The target is a ChsH2 rubredoxin-like zinc ribbon domain-containing protein.

Target sequence: MNFESELAQGKFFIPECTVCEKIVWPPAEFCNNCMGTVSLKKGDFMGKILEYSVHNEAYFCIVEIENTFRIMAKISEKPHIGQDVKISKCGINNGNYFFQVN

Starting nanobody, numbered sequentially along the chain: EVQLVESGGGLVQPGGSLRLSCTASGMFLGYIAMGWYRQAPGNQRELAATIDSFGSTDYADSVKGRFTISRDKNTVYLQMNSLKPEDTAVYYCHLAVFSRSGKRVDYWGQGTQVTVSS

Predicted structure:
Amino acid sequence: MNFESELAQGKFFIPECTVCEKIVWPPAEFCNNCMGTVSLKKGDFMGKILEYSVHNEAYFCIVEIENTFRIMAKISEKPHIGQDVKISKCGINNGNYFFQVN
Amino acid sequence: EVQLVESGGGLVQPGGSLRLSCTASGMFLGYIAMGWYRQAPGNQRELAATIDSFGSTDYADSVKGRFTISRDKNTVYLQMNSLKPEDTAVYYCHLAVFSRSGKRVDYWGQGTQVTVSS
Repeated sequence: MNFESELAQGKFFIPECTVCEKIVWPPAEFCNNCMGTVSLKKGDFMGKILEYSVHNEAYFCIVEIENTFRIMAKISEKPHIGQDVKISKCGINNGNYFFQVN
Repeated sequence: EVQLVESGGGLVQPGGSLRLSCTASGMFLGYIAMGWYRQAPGNQRELAATIDSFGSTDYADSVKGRFTISRDKNTVYLQMNSLKPEDTAVYYCHLAVFSRSGKRVDYWGQGTQVTVSS
């Protein structure tokens, strides 16, 4: 099970330790604290916009996923702080993760 | 603290090429954009080229087709071809980030002189 392989196909699954049930972010094969194996959790994960900025008419935001970890994402319409969002697109571009939310 | 290290400027004949680089170091949550602005004597600083964290680029009309911006992690490159005397300016690296506090912060390099002269 490979997080980057799924992400490259546009599938966002959250890495979770099978032993201690903690989310493992950044993604890794083993949990740092308990050395448990990490599996991908499929779901419709909730995000919340913490901050945003504009560059060349595109909106960039910091999104807190499942109240646990933060990603940077693009959003097409002007957002507001505290807005609930979900991952609408994701992938890997030149070795870097990218996310879009709506 | 974020720092920008610029290189690549110099003197070149019209029609020549230069490649600028700028490396960002420091702690921040993520890039919004990186690029170059330029300032000729007596003028205001103007955009030359920018690339955002998703790879979208923007160029001043005066450099389109001649300049190419690219990014590899924390380093941005500006390939400047078919240089003209009017490209003579100080080129400032620009970095926009979300800081560790989550707020947008803009950083500027010290500037790199580019001189196009026969």

All structures and binding effects described here are computed predictions, not measurements.

## Design 1: G30M+D58N

Following G30M+D58N, predicted binding is enhanced over the starting nanobody. In CDR1, G30 only grazes target M72, whereas methionine reaches target R70, I71 and M72. In CDR2, N58 keeps the contact with target N56 and adds a hydrogen bond. Either gain could be responsible. Both mutations are kept, and this design becomes the reference.

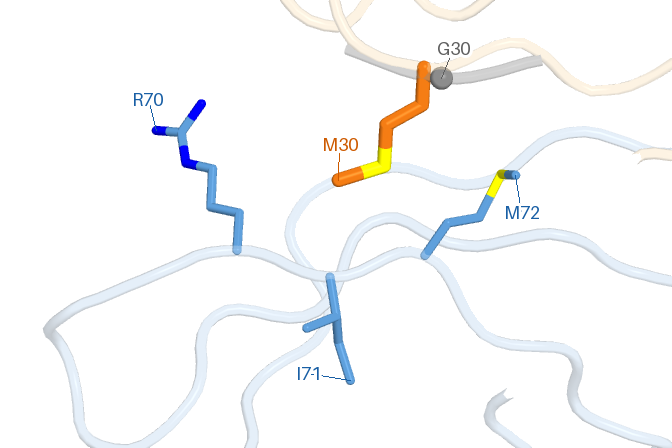
G30M beside target R70, I71 and M72, with the old side chain gray, the new one orange and target residues blue. The close-ups each come from a single predicted structure, whose polar contacts are dashed; the discussion ignores those that don't recur across predictions.

## Design 2: G102Y+R104F

Introduced into the reference, G102Y+R104F severely compromises predicted affinity. In CDR3, G102 lies near target E51 and I62, while R104 hydrogen-bonds to target S53 and the V54 backbone. Phenylalanine has no side-chain donors, and tyrosine adds bulk, but without a reliable bound structure the cause is uncertain. Neither mutation is kept.

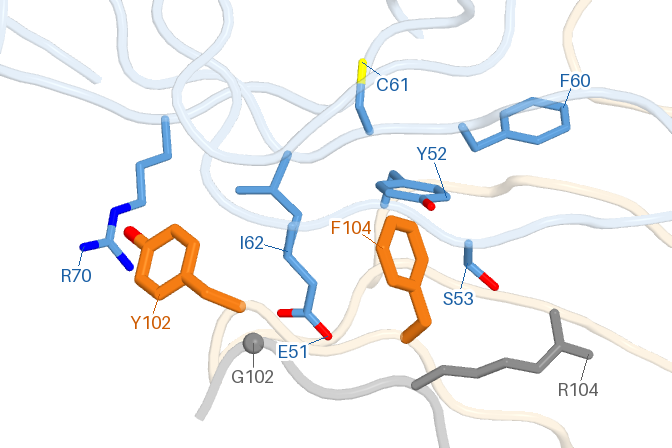
G102Y+R104F with target E51, S53, I62 and R70.

## Design 3: M30N+F54L

M30N+F54L yields a binder expected to grip less firmly than the reference, which stands. Polar N30 gives up methionine's packing. In CDR2, L54 retains target K74 and F98 and gains Q100, but loses F60, M72, A73 and a backbone hydrogen bond to N93. Reduced hydrophobic coverage at either site may explain the decline.

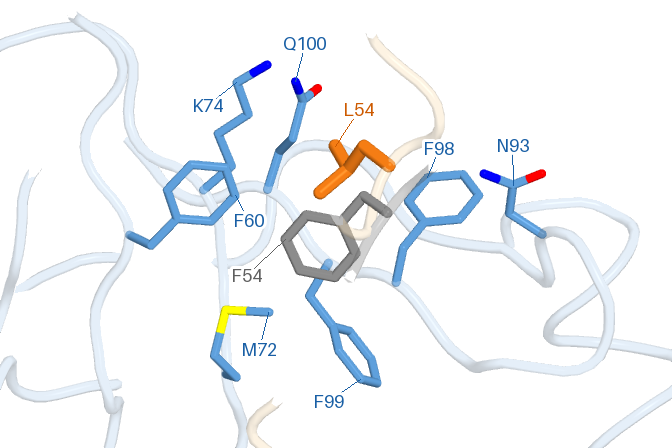
F54L among target F60, M72, K74, F98 and Q100.

## Design 4: D52Q+S56Q

The D52Q+S56Q variant looks like a worse binder in the prediction and is dropped. Both CDR2 glutamines form hydrogen bonds, Q52 to the target H55 backbone and Q56 to target K74. However, the salt bridge from D52 to that lysine disappears, and neutral bonds may not compensate.

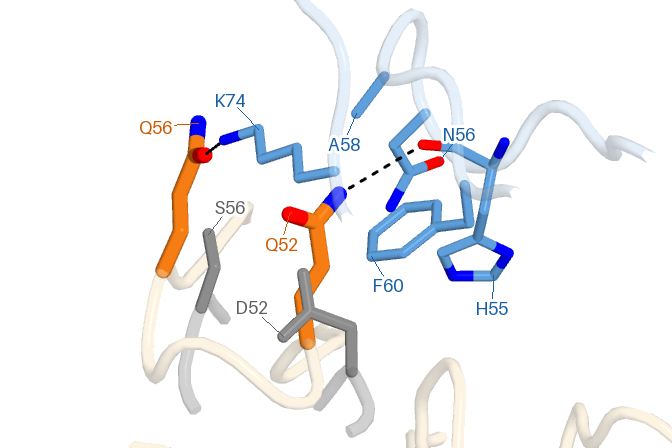
D52Q+S56Q with target H55, F60 and K74.

## Design 5: A33L+D52I

Within the binding region, A33L+D52I strongly disfavors modelled binding and is discarded. No dependable complex emerges. In the reference, A33 rests against target H55, and D52 against target F60 and K74. Leucine may crowd the histidine, while isoleucine cannot form the salt bridge.

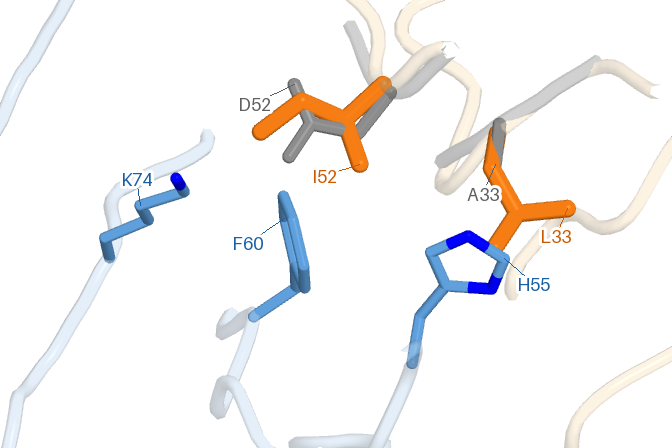
A33L+D52I laid onto the reference pose, near target H55, F60 and K74.

## Design 6: F54W+S56D

After F54W+S56D, computed affinity is lower, so the reference stands. D56 gains a salt bridge to target K74. W54 contacts target K74, F98, F99 and Q100, but loses F60, M72, A73 and the bond to N93. The larger ring may fit poorly where phenylalanine sits.

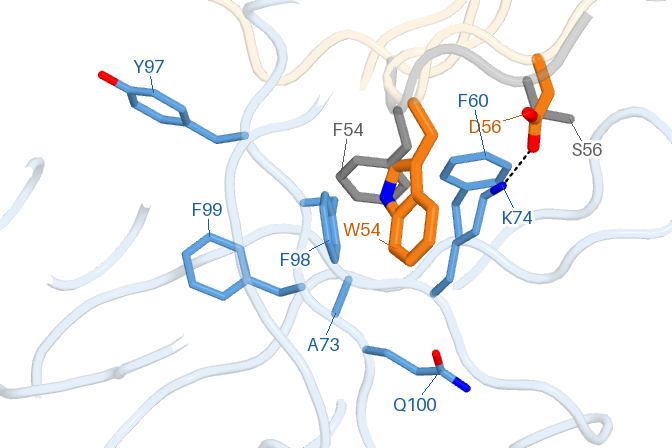
F54W+S56D with target K74, F98, F99 and Q100.

## Design 7: M30G+G102H

Following M30G+G102H, predicted binding is reduced, and the pair is dropped. H102 lies against target R70 and hydrogen-bonds to it, but glycine removes the packing at binder position 30. The salt bridge from D52 to target K74 also goes. These losses plausibly outweigh the gain.

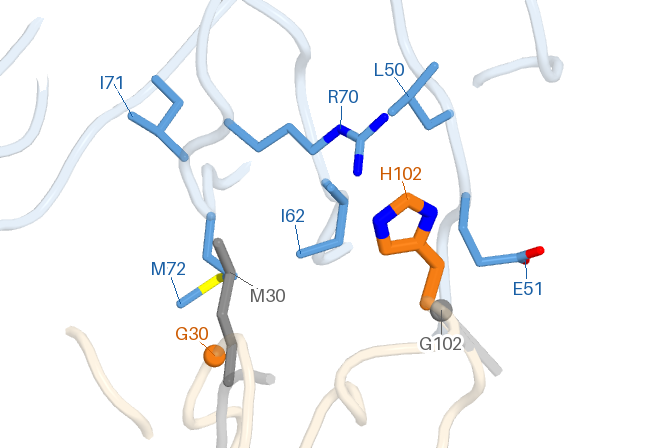
M30G+G102H with target R70, I71 and M72.

## Design 8: D52E+F54Y

Introducing D52E+F54Y greatly compromises expected affinity, and neither mutation is kept. The variant cannot be placed reliably. Although both changes are conservative, the original residues share target F60 and K74 as partners, so an extra methylene or hydroxyl could disturb a closely fitted cluster.

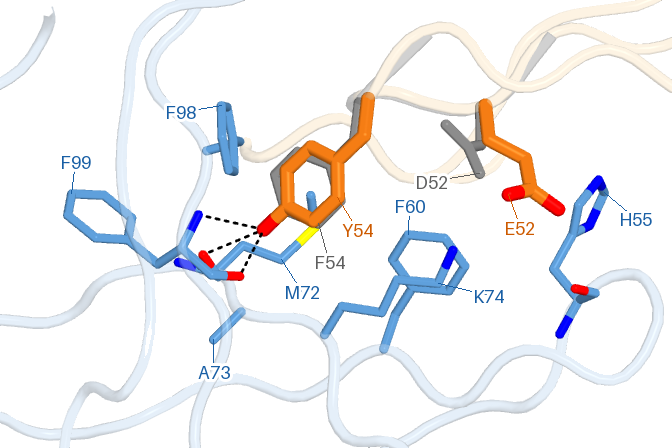
D52E+F54Y near target F60, M72 and K74.

## Design 9: M30G+D52E

M30G+D52E yields a binder predicted to hold far less firmly, leaving the reference unchanged. Glycine cannot replace methionine against target R70, I71 and M72. Both designs containing D52E lack a credible bound structure, suggesting that length matters alongside charge opposite target K74, though neither isolates that mutation.

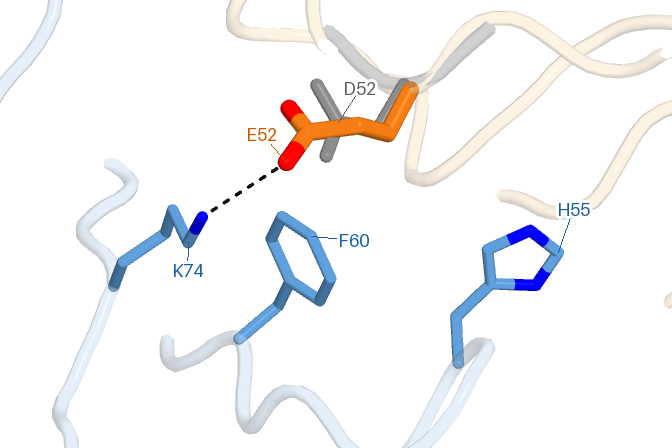
D52E beside target H55, F60 and K74.

## Design 10: I32Q+G102L

The I32Q+G102L variant is modelled as a much worse binder and is discarded. Its binding geometry is unresolved. Glutamine puts a polar amide where I32 meets the rings of target H55 and F60, and leucine adds bulk near target E51 and I62. Either could be costly.

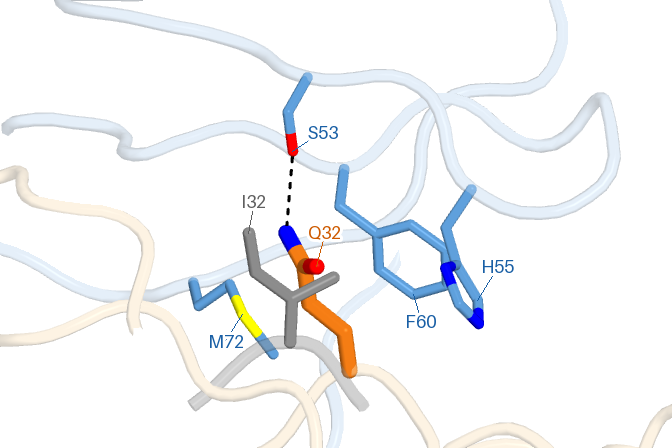
I32Q with target S53, H55, F60 and M72.

## Design 11: Y31I+R104P

Within the binding loops, Y31I+R104P favors predicted binding and becomes the reference. Binder position 31 only brushes target M72, before and after. P104 trades arginine's hydrogen bonds for packing against target E51 while still touching S53. Proline may also stiffen CDR3 usefully, but the two mutations' contributions are not separated.

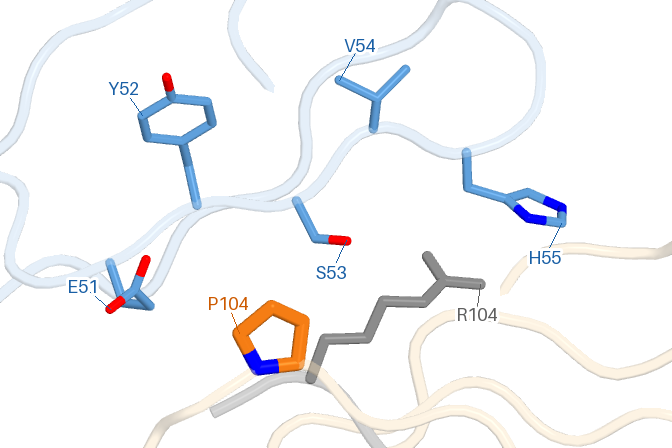
R104P beside target E51, S53 and V54.

## Design 12: I31D+T57S

After I31D+T57S, computed affinity is about the same, and the reference is retained. D31 remains at the fringe of target M72, and neither residue at binder position 57 makes a lasting contact, which probably explains the tolerance. Binder N58 loses its hydrogen bond to target N56 without evident cost.

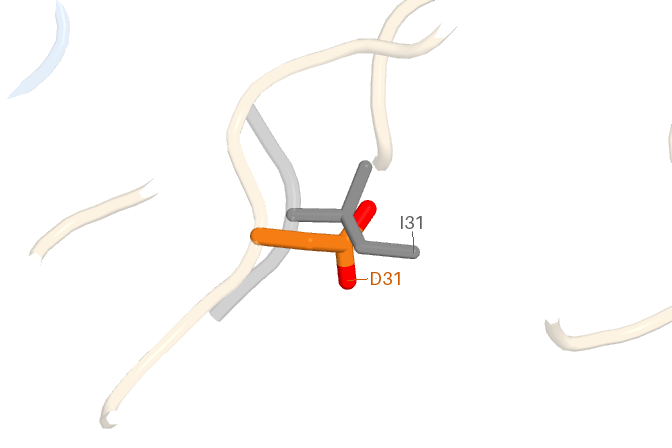
I31D, with no target residue close enough to be drawn.

## Design 13: N58K+P104S

Following N58K+P104S, predicted binding is essentially unaltered, and the pair is not adopted. K58 touches target N56 without the hydrogen bond. S104 replaces proline's packing with a hydrogen bond to target S53, and binder T50 gains one to target H55. Gains and losses may roughly cancel.

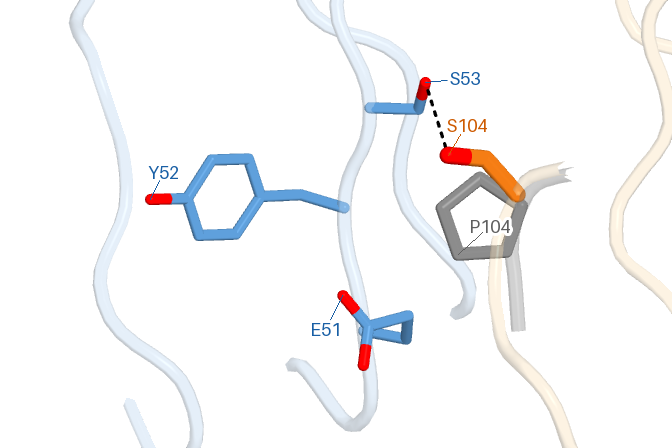
P104S with target E51, Y52 and S53.

## Design 14: M30G+G102R

Introduced into the reference, M30G+G102R gives a weaker predicted affinity and is dropped. G30 loses hold of target I71 and M72. R102 reaches target L50 but brings its positive charge close to target R70. Lost packing and repulsion may both contribute.

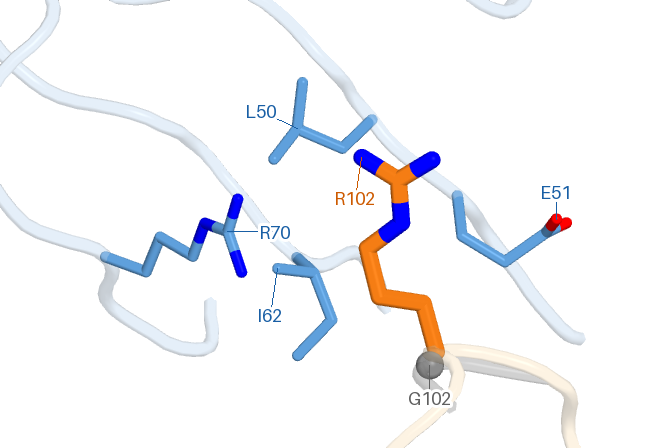
G102R near target L50, E51, I62 and R70.

## Design 15: I31L+G102K

I31L+G102K yields a binder expected to grip far less firmly, so the reference stands. L31 stays peripheral, while K102 meets target Y52 and forms backbone hydrogen bonds with S53 and V54. Binder R100 gains a salt bridge to target E51, but binder M30, T50 and N58 lose their packing against target I71, H55 and N56, respectively. The nanobody appears to shift into a less favorable position.

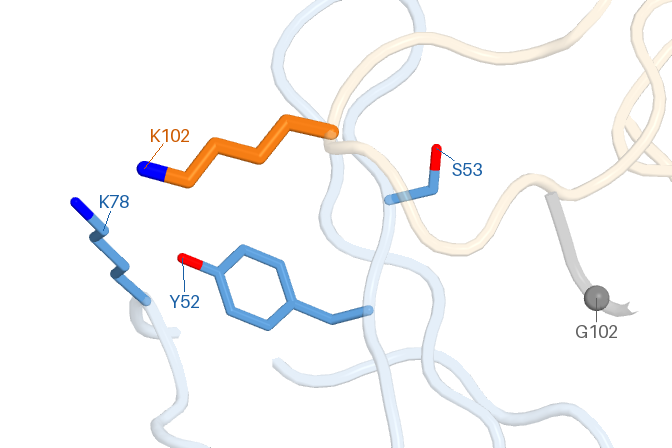
G102K near target Y52, S53 and K78, with the old binder laid onto the new pose.

## Design 16: L29Y+F54Y

The L29Y+F54Y variant looks neither better nor worse in the prediction and is not adopted. Y29 settles against target I62, which leucine only skims. Y54 keeps most of phenylalanine's contacts, losing target A73 but hydrogen-bonding to the M72 backbone. This tolerance points toward D52E as the likelier problem in design 8.

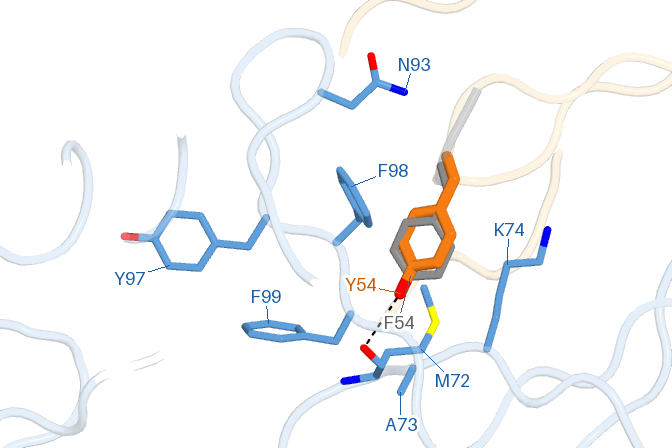
F54Y among target M72, A73, K74, N93 and F98.

## Design 17: T50N+F98E

Within the binding region, T50N+F98E strongly disfavors computed binding and is discarded. No trustworthy complex results. In the reference, T50 touches target H55, and binder F98 contacts target E51, Y52, S53, F60, C61, I62 and M72. Glutamate would put a charge against this largely nonpolar surface and near E51, though T50N may also contribute.

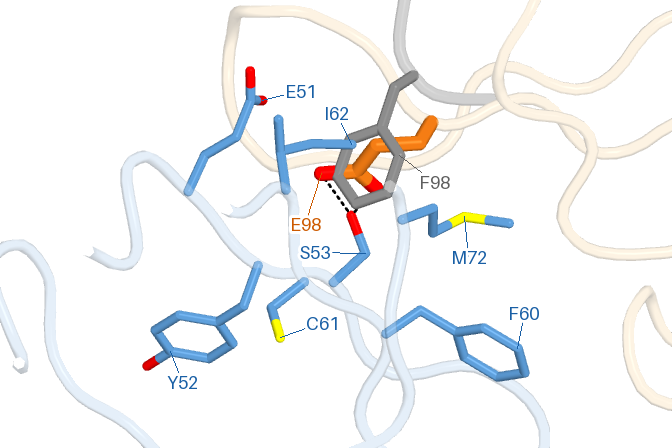
Binder mutation F98E among target E51, F60, I62 and M72.

## Design 18: A33N+F98Y

After A33N+F98Y, predicted affinity is far lower, and neither mutation is kept. With the bound arrangement uncertain, any explanation is tentative. Asparagine may crowd target H55, as proposed for leucine, or the target strands around binder F98 may leave no room for a hydroxyl.

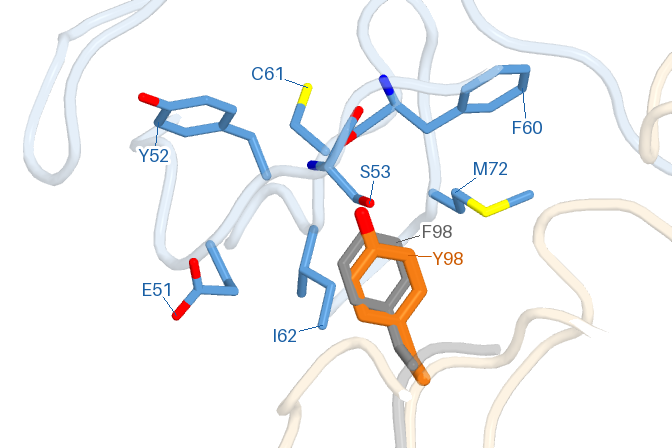
Binder mutation F98Y laid onto the reference pose, among target S53, F60, C61 and I62.

## Design 19: L29F+M30V

Following L29F+M30V, predicted binding is enhanced, and both mutations are kept. Where leucine only skims target I62, F29 lies against I62, R70 and I71. The shorter V30 releases target I71 but retains M72. Together, the two hydrophobic residues appear to cover this patch more effectively.

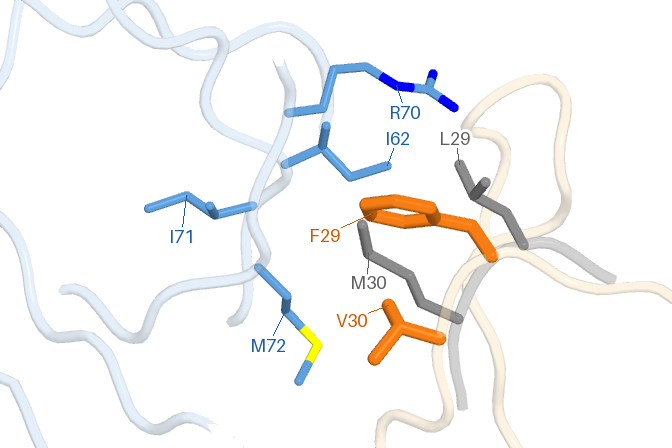
L29F+M30V with target I62, R70, I71 and M72.

## What the predictions favor

Design 19 is the best overall and is predicted to bind far better than the starting nanobody. It carries L29F+G30V+Y31I+D58N+R104P.

Final sequence: EVQLVESGGGLVQPGGSLRLSCTASGMFFVIIAMGWYRQAPGNQRELAATIDSFGSTNYADSVKGRFTISRDKNTVYLQMNSLKPEDTAVYYCHLAVFSRSGKPVDYWGQGTQVTVSS

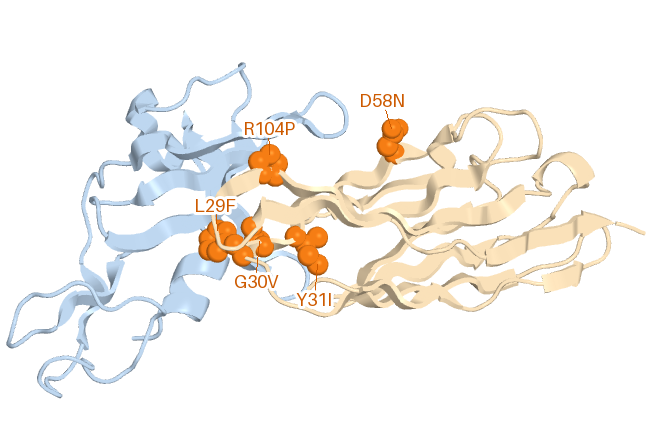
The final complex, with the target pale blue, the binder pale orange and side chains that differ from the start as orange spheres.

The predictions favor aromatic and other hydrophobic side chains spread across the target's strands. Binder F98 covers target E51 to S53, F60 to I62, and M72. Binder F54 meets target F60, M72 to K74, and F98, and tyrosine appears tolerable at position 54. Binder F29 with a nonpolar residue at 30 covers target I62 and R70 to M72. Around them, binder I32 touches target F60, the small A33 and T50 meet target H55, and D52 pairs its short acidic side chain with target K74. Binder positions 31, 57, 58 and 104 allow some variety.

Because every design changes two residues, advice on single positions remains an inference. The predictions argue against replacing binder D52 or G102, enlarging A33, making I32 or F98 more polar, placing leucine or tryptophan at 54, or stripping the packing from 30. A new hydrogen bond or salt bridge is no assurance of better predicted binding when established contacts are lost along the way.